A phenylalanine, flanked in sequence by valine and leucine, marks a largely helical site on the DUF4219 domain-containing protein from Gossypium (cotton). The binder is a nanobody. Every structure and outcome described here is computed, and none comes from an experiment.

Target sequence: MVSSGFSPATPPVFNGERFHIWVVKIRTYLQVFDLWEVINSDAEPAPLRANPTVAQIRQHANERTKRHKAMSYIQNCVSDVIFTRIMACETPKKAWDKLKEEFQGT

Starting nanobody: QVQLQESGGGLVQAGGSLRLSCAASGSIDSTDAMGWYRQAPGKEREFVAAIGRSGSTIYADSVKGRFTISRDNAKNTVYLQMNSLKPEDTAVYYCAVLTPERRGPLYWGQGTQVTVSS

The predicted pose of the binder on its target:
């Protein structure tokens, strides 16, 4: 019987094993939350220009917020041991790339 | 604060179809998803499907190919088209808002009963 205890909306926590399978599942969740591009591109929001419009201010804040959410998401989807390996990363792409470097080739 | 109202549940014969709707009142963040869970009597609430603001979707394996989730962002409403219904789909269906910052839903609806008779 296939267990209903695992939920795709609650992705599995990466414990250092089966990285390739975990990556496929976690990418799907990141796409649903509109966070995949922030991780994949590592683009920082452009600095606000002098006299920005309300829309420009809001877009800049939204881009910074997405970056924070993406980092939080990655950190919440790894075990405590794996977390200590990525906790010093300053961007979500660096955290993601470190996971790939450490686990994809093994 | 978000409030979710489900509709469209009911009684249907096996092999039939139903369409559930969930209207959200309040502001839903652009990085939040909307989706559906279900709970059969005596069982844990389980994930069914979710859809992000951009239209990306996730389905539970048990419903892939039979259920289709869709979203009207202008109406702040999510739909679940349920085709080829089976008796094991009988459950209370709950609309939910999911956020990347939690491992479970942030908000729940009241639920709507779906009963599939053989």
């Amino acid at each position: 019987m296939v267990s209903s205890g695992f939920s795709p909306a609650t992705p599995p926590v990466f414990n250092g094993e089966r990285f390739h399978i975990w990556v496929v599942k976690i990418r799907t969740y990141l796409q649903v939350f509109d966070l995949w591009e922030v991780i994949n591109s590592d683009a920082e929001p452009a600095p606000l220009r002098a006299n920005p419009t309300v829309a420009q201010i809001r877009q800049h804040a939204n881009e910074r917020t997405k970056r924070h959410k993406a980092m939080s998401y990655i950190q919440n989807c790894v075990s405590d041991v794996i977390f200590t390996r990525i906790m010093a990363c300053e961007t979500p792409k660096k955290a993601w790339d470190k996971l790939k470097e450490e686990f994809q080739g093994t | 604060q978000v409030q979710l109202q489900e509709s469209g549940g009911g009684l249907v014969q096996a092999g039939g179809s139903l369409r559930l709707s969930c209207a959200a009142s309040g502001s839903i963040d652009s990085t939040d998803a909307m989706g559906w869970y279900r709970q059969a009597p005596g069982k844990e609430r389980e994930f069914v499907a979710a859809i992000g603001r951009s239209g990306s979707t996730i389905y539970a394996d048990s419903v892939k190919g039979r259920f289709t989730i869709s979203r009207d962002n202008a109406k702040n409403t999510v739909y679940l088209q349920m085709n080829s219904l089976k008796p094991e789909d009988t459950a209370v269906y709950y609309c939910a808002v999911l956020t990347p910052e939690r491992r479970g839903p942030l908000y729940w609806g009241q639920g709507t009963q779906v009963t599939v008779s053989s």

Residues are numbered sequentially along each chain, not by an antibody scheme. Every mutation is made in the nanobody, on the best design so far, and is judged against that design.

## Variant 1

Problem: Ala33 in CDR1 rests against the target's Phe33. What does Ala33→Tyr do?

Solution: The variant ranks far worse, so alanine stays. No reliable binding arrangement emerges, probably because there is too little room for a second ring.

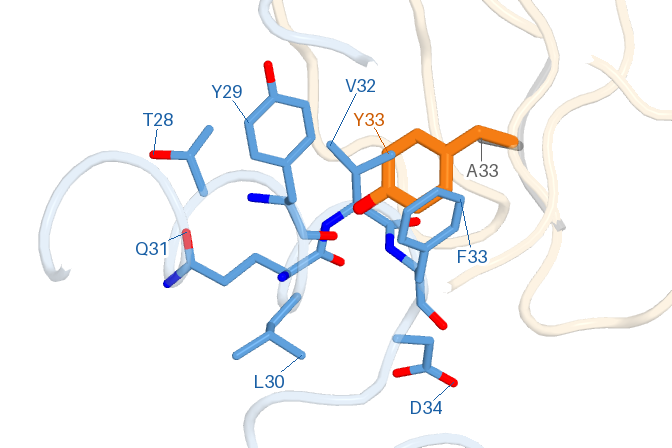
Ala33→Tyr laid onto the earlier pose, with the old side chain gray, the new one orange and target residues Thr28 through Asp34 blue. Dashes in these pictures mark polar contacts in a single prediction; some don't hold up in repeat predictions, and the text doesn't count them.

## Variant 2

Problem: Ser56 in CDR2 contacts the target's Gln31 and Val32. How does Ser56→Asn fare?

Solution: It ranks about the same and is not kept. Asparagine retains both contacts and hydrogen-bonds to the target's Gln31 backbone, perhaps merely replacing a bond to water.

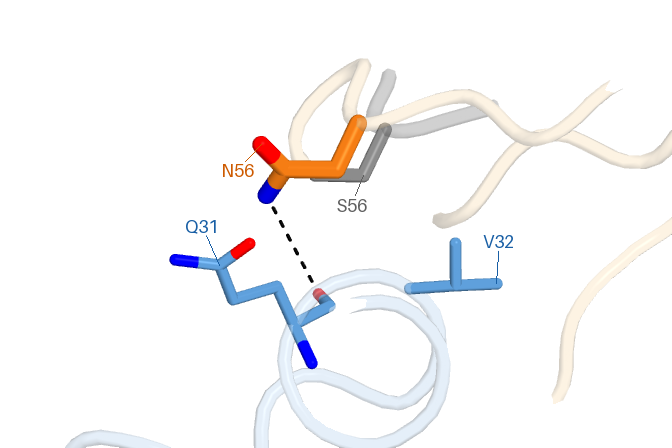
Ser56→Asn with the target's Gln31 and Val32.

## Variant 3

Problem: Thr31 in CDR1 nestles against the target's Leu35, Lys66 and Lys69, hydrogen-bonding to the last. What follows from Thr31→Asp?

Solution: A large predicted loss rules it out, and the complex cannot be modelled with confidence. Despite the nearby lysines, burying a charge beside leucine may be costly.

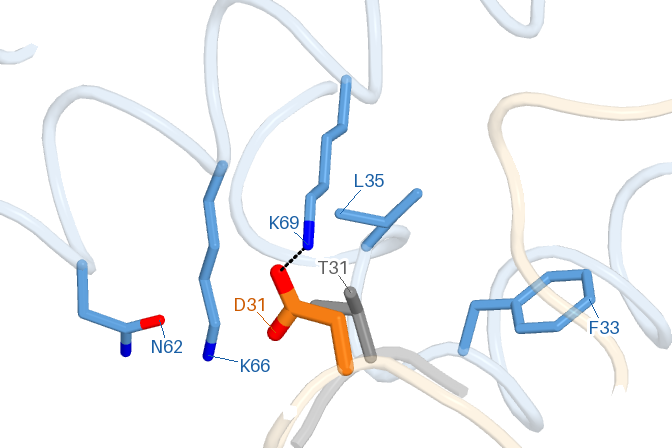
Thr31→Asp with the target's Leu35, Lys66 and Lys69.

## Variant 4

Problem: Arg103 in CDR3 hydrogen-bonds through its backbone to the target's Thr10, and also bonds to the target's Asn76 backbone. How does Arg103→Thr rank?

Solution: It ranks better and is carried forward. Threonine loses both bonds and only grazes the target's Pro8, Ala9 and Thr10, so the contacts do not explain the gain.

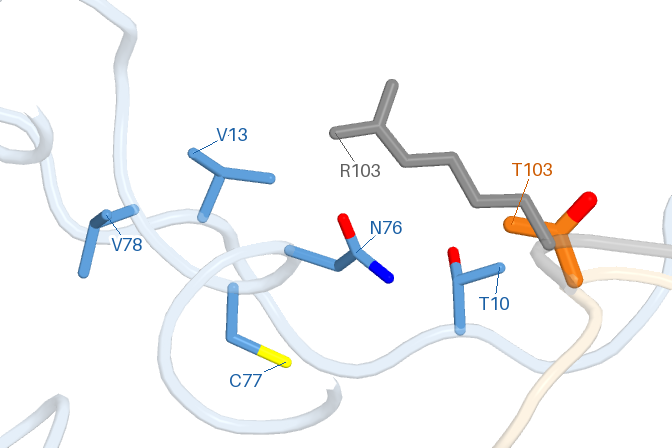
Arg103→Thr with the target's Thr10, Val13 and Asn76.

## Variant 5

Problem: Thr99 in CDR3 just brushes the target's Phe33. Does Thr99→Ser matter?

Solution: The ranking is essentially unchanged, and threonine stays. Serine makes the same faint contact, suggesting that the methyl group contributes little.

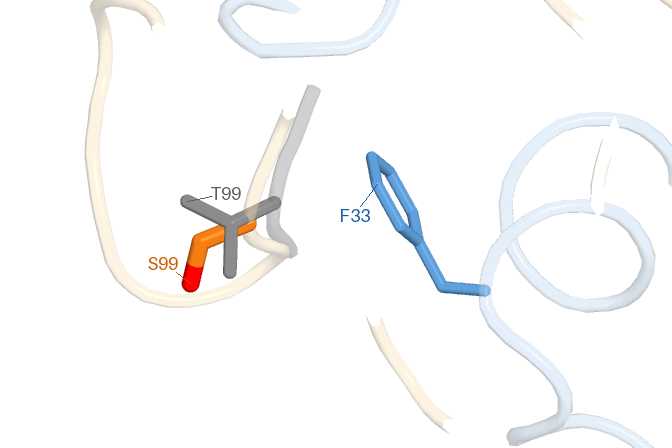
Thr99→Ser with the target's Phe33.

## Variant 6

Problem: Thr31 touches the target's Leu35 and Lys66 and hydrogen-bonds to its Lys69. What does Thr31→Gln do?

Solution: It is predicted to weaken binding and is dropped. Glutamine reaches all three residues but lacks the hydrogen bond, perhaps because its polar end extends too far.

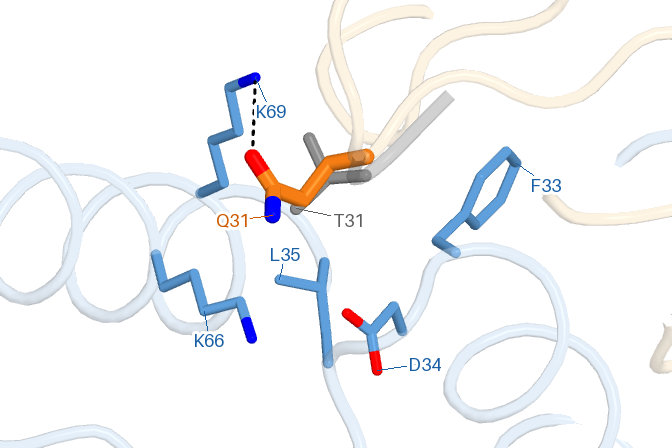
Thr31→Gln with the target's Leu35, Lys66 and Lys69.

## Variant 7

Problem: Ser54 in CDR2 skims the target's Gln31. How does Ser54→Ala compare?

Solution: The two rank about level, so serine remains. Alanine has no persistent target contact, consistent with a peripheral position.

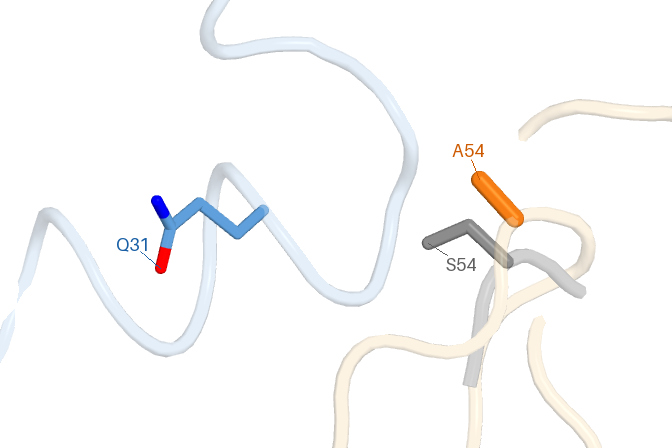
Ser54→Ala with the target's Gln31.

## Variant 8

Problem: Ile58 in CDR2 lies against the target's Thr28, Tyr29 and Val32. What happens with Ile58→Asn?

Solution: The variant is predicted to bind much more weakly and is discarded. Of those partners only Thr28 remains, although the binder's Ser54 gains a hydrogen bond to the target's Asp34. A polar amide probably covers this hydrophobic patch poorly.

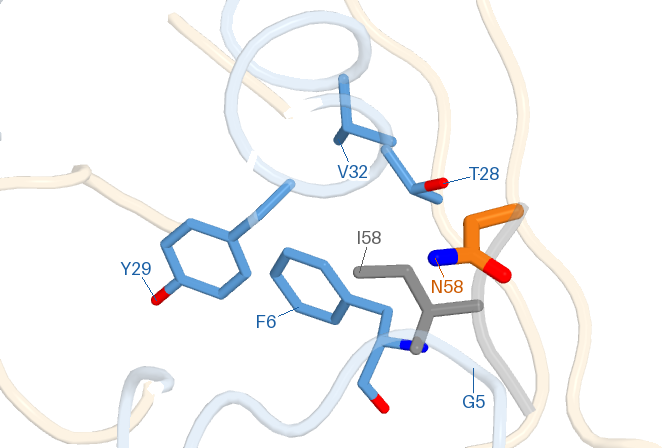
Ile58→Asn with the target's Thr28, Tyr29 and Val32.

## Variant 9

Problem: Thr31→Met replaces the small polar residue beside the target's Leu35, Lys66 and Lys69 with a long nonpolar one. How does it rank?

Solution: It ranks far worse, and threonine stays. The nanobody finds no dependable placement, possibly owing to the extra length and missing hydroxyl.

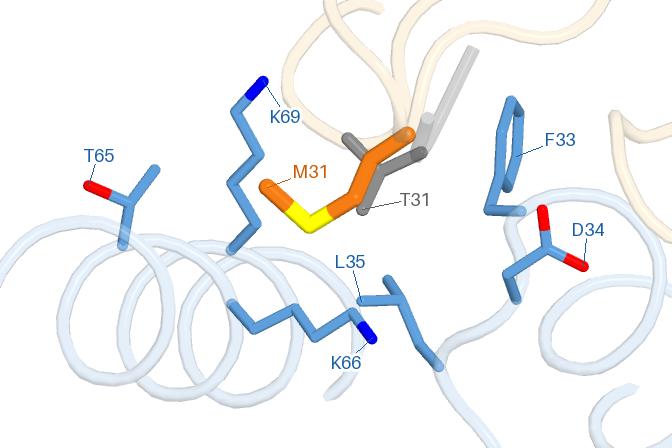
Thr31→Met with the target's Leu35, Thr65, Lys66 and Lys69.

## Variant 10

Problem: Thr31 still meets the target's Leu35, Lys66 and Lys69. What does Thr31→Asp do now that the binder carries Thr103?

Solution: The calculation again strongly disfavors it, and it is dropped. The binding geometry is again uncertain, suggesting a local mismatch that the CDR3 mutation does not relieve.

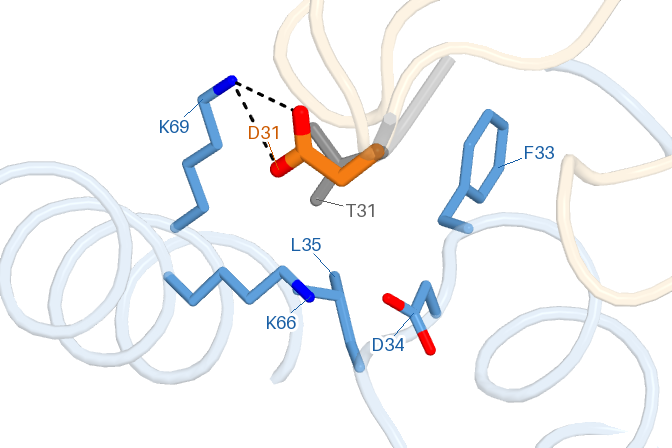
Thr31→Asp with the target's Asp34, Leu35, Lys66 and Lys69.

## Variant 11

Problem: Pro100 in CDR3 sits among the target's Phe33, Leu35 and Tyr73. How does Pro100→Trp fare?

Solution: The predicted loss is large, so proline stays. Tryptophan keeps those partners and adds the target's Lys69 and Ser72, but the nanobody shifts and its Glu101 loses contact with Lys69. The bulky ring probably disturbs a fit that compact proline allows.

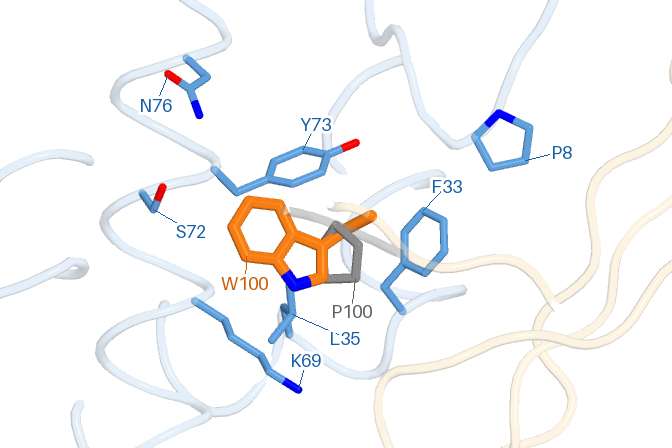
Pro100→Trp with the target's Phe33, Leu35, Lys69, Ser72 and Tyr73.

## Variant 12

Problem: Gly52 in CDR2 makes slight contact with the target's Val32. What comes of Gly52→Trp?

Solution: It ranks far worse and is set aside. No convincing complex is predicted, most likely because tryptophan cannot fit where glycine sits.

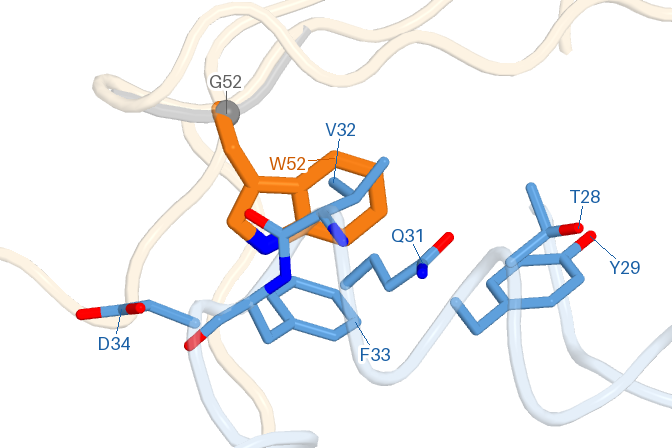
Gly52→Trp laid onto the earlier pose, with the target's Gln31, Val32 and Phe33.

## Variant 13

Problem: Glu101 in CDR3 leans on the target's Lys69. What is the effect of Glu101→Tyr?

Solution: Binding is predicted to weaken greatly, so glutamate stays. Tyrosine contacts the target's Lys69 and Ser72 and hydrogen-bonds to the lysine's backbone. That may not make up for removing a negative charge near a positive one.

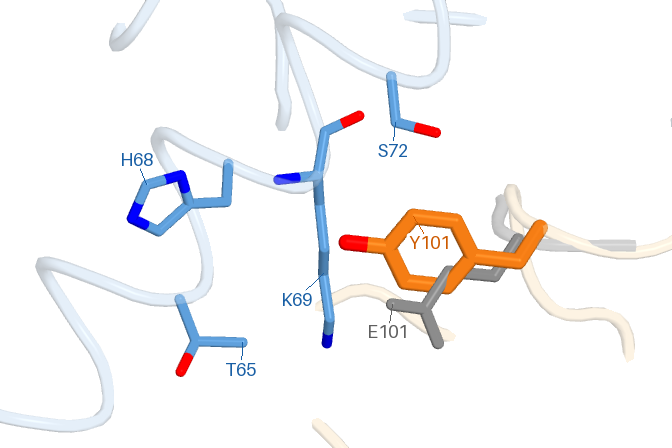
Glu101→Tyr with the target's His68, Lys69 and Ser72.

## Variant 14

Problem: Leu98 in CDR3 presses against the target's Phe33. How does swapping isomers, Leu98→Ile, turn out?

Solution: The calculation favors it, and it is carried forward. Isoleucine contacts the target's Pro8 and Ala9 as well as Phe33. The binder's Ile58 also reaches Pro8, and its Gly104 forms a backbone-to-backbone hydrogen bond with Ala9, while its Ser56 leaves the target's Gln31. Branching nearer the backbone may seat this target loop more snugly.

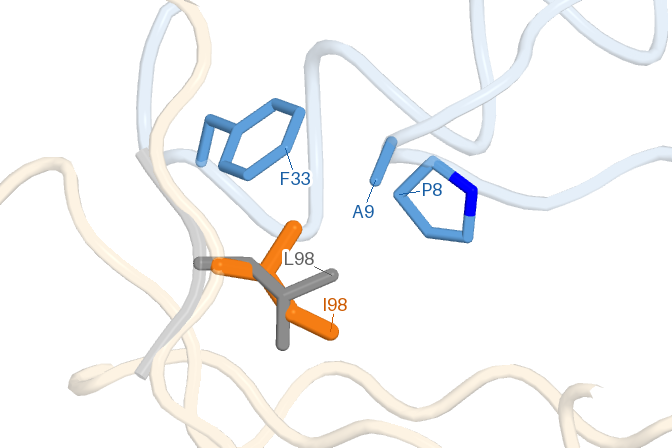
Leu98→Ile with the target's Pro8, Ala9 and Phe33.

## Variant 15

Problem: With Ile98 in the binder, Thr31 still touches the target's Leu35 and Lys66 and bonds to its Lys69. What does Thr31→Met do here?

Solution: It again ranks far worse and is dropped. Methionine touches all three but cannot replace the hydroxyl's hydrogen bond, a likely cause. Elsewhere, the binder's Ser54 bonds to the target's Asp34, and the binder's Ser56 leaves the target's Val32.

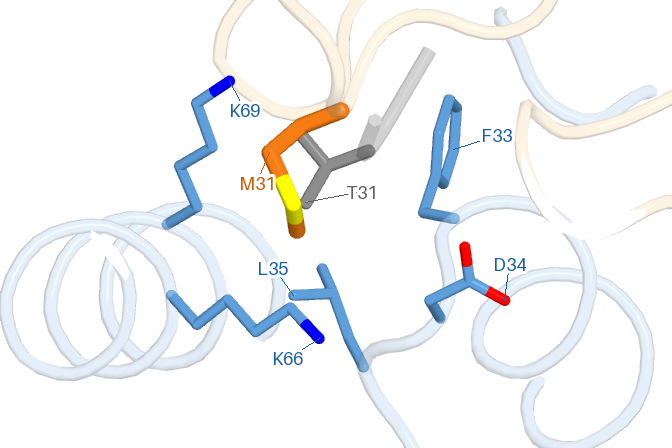
Thr31→Met with the target's Leu35, Lys66 and Lys69.

## Variant 16

Problem: Glu101 lies alongside the target's Lys69. How does Glu101→Pro compare?

Solution: Proline is strongly disfavored by the calculation and is not kept. It contacts the target's Tyr73 and Asn76 instead. The binder's Ile58 loses the target's Pro8, and the binder's Ile98 and Gly104 lose the target's Ala9. As with tyrosine, the missing charge may matter, and proline may also reshape CDR3.

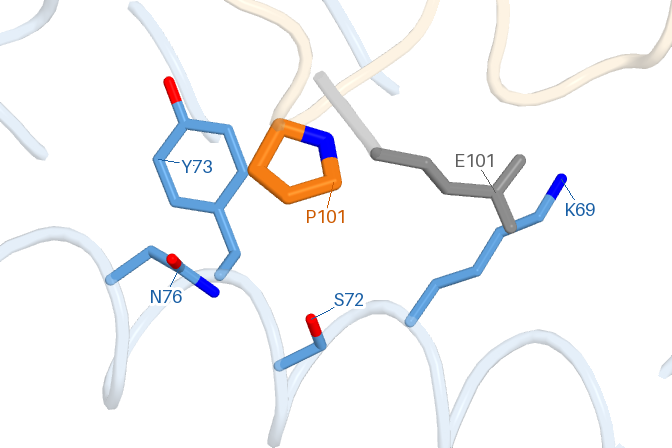
Glu101→Pro with the target's Lys69, Tyr73 and Asn76.

## Variant 17

Problem: Thr99 has only a glancing contact with the target's Phe33. What does Thr99→Glu do?

Solution: It brings a large predicted loss and is discarded. The faint contact persists and the binder's Ser56 regains the target's Gln31, but the binder's Ile58 and Gly104 lose the target's Pro8 and Ala9, respectively. Since serine is tolerated, added length or charge probably unsettles the loop.

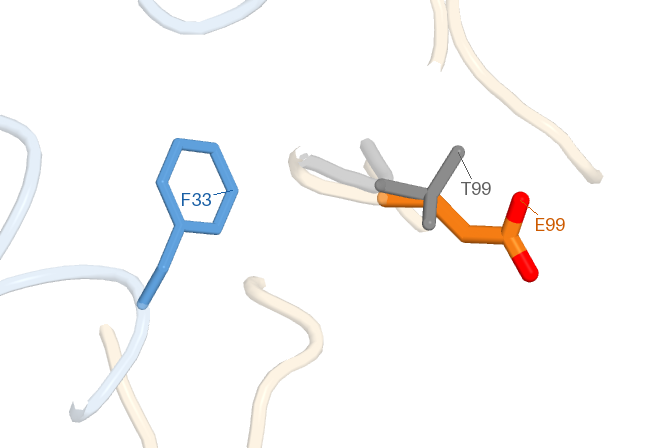
Thr99→Glu with the target's Phe33.

## Variant 18

Problem: Ile51 in CDR2 scarcely reaches the target's Val32. How does Ile51→Leu rank?

Solution: It ranks far worse, so isoleucine stays. Leucine's own contact is equally slight. The binder's Phe47, Ser56 and Trp108 gain the target's Ala9, Gln31 and Phe6, respectively, but the binder's Ile58 and Gly104 again lose the target's Pro8 and Ala9. Altered packing within the nanobody may be responsible.

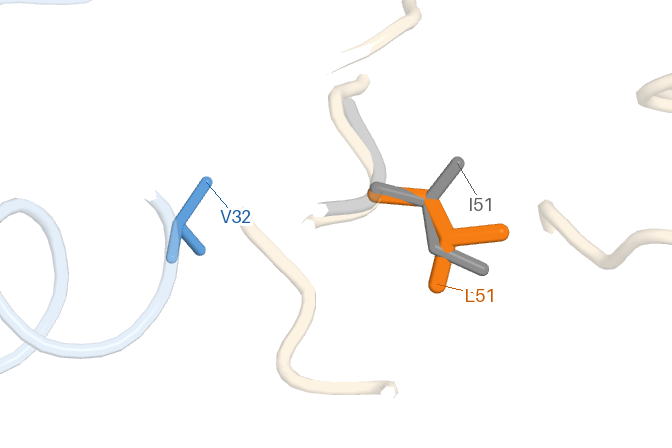
Ile51→Leu with the target's Val32.

## What the predictions favor

The best design overall carries Arg103→Thr and Leu98→Ile. It ranks far better than the start, and its interface is predicted with moderate confidence.

Final nanobody: QVQLQESGGGLVQAGGSLRLSCAASGSIDSTDAMGWYRQAPGKEREFVAAIGRSGSTIYADSVKGRFTISRDNAKNTVYLQMNSLKPEDTAVYYCAVITPERTGPLYWGQGTQVTVSS

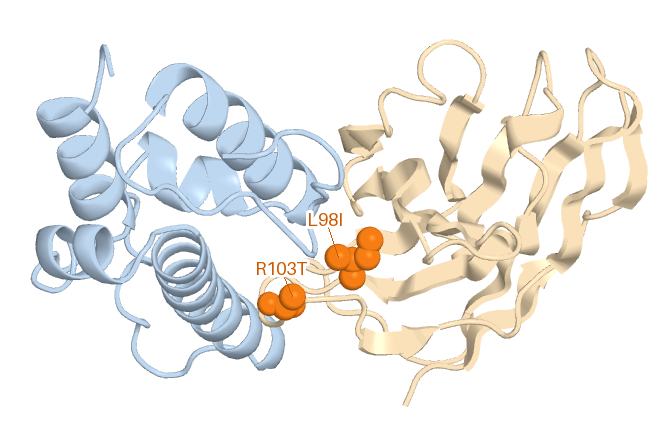
The final complex, with the target pale blue, the binder pale orange and the side chains from Arg103→Thr and Leu98→Ile as orange spheres.

The predictions favor compact nonpolar side chains around the target's Phe33, supplied by the binder's Ala33, Ile98 and Pro100. The binder's hydrophobic Ile58 covers the target's Thr28, Tyr29 and Val32. Together, the binder's Phe47, Ile58, Ile98 and Gly104 backbone hold the target loop around Pro8 and Ala9.

The target's Lys69 is best met by a salt bridge from the binder's Asp29, a hydrogen bond from its small Thr31 and contact with its acidic Glu101. Threonine is preferred to arginine at binder position 103, while positions 54, 56 and 99 tolerate modest changes.

The calculation disfavors large rings at binder positions 33, 52 and 100, asparagine at 58, glutamate at 99, leucine at 51 and every replacement tried at 31 and 101. Extra contacts alone do not bring a predicted gain, especially when they cost the hold on the target's Lys69 or its Pro8 and Ala9.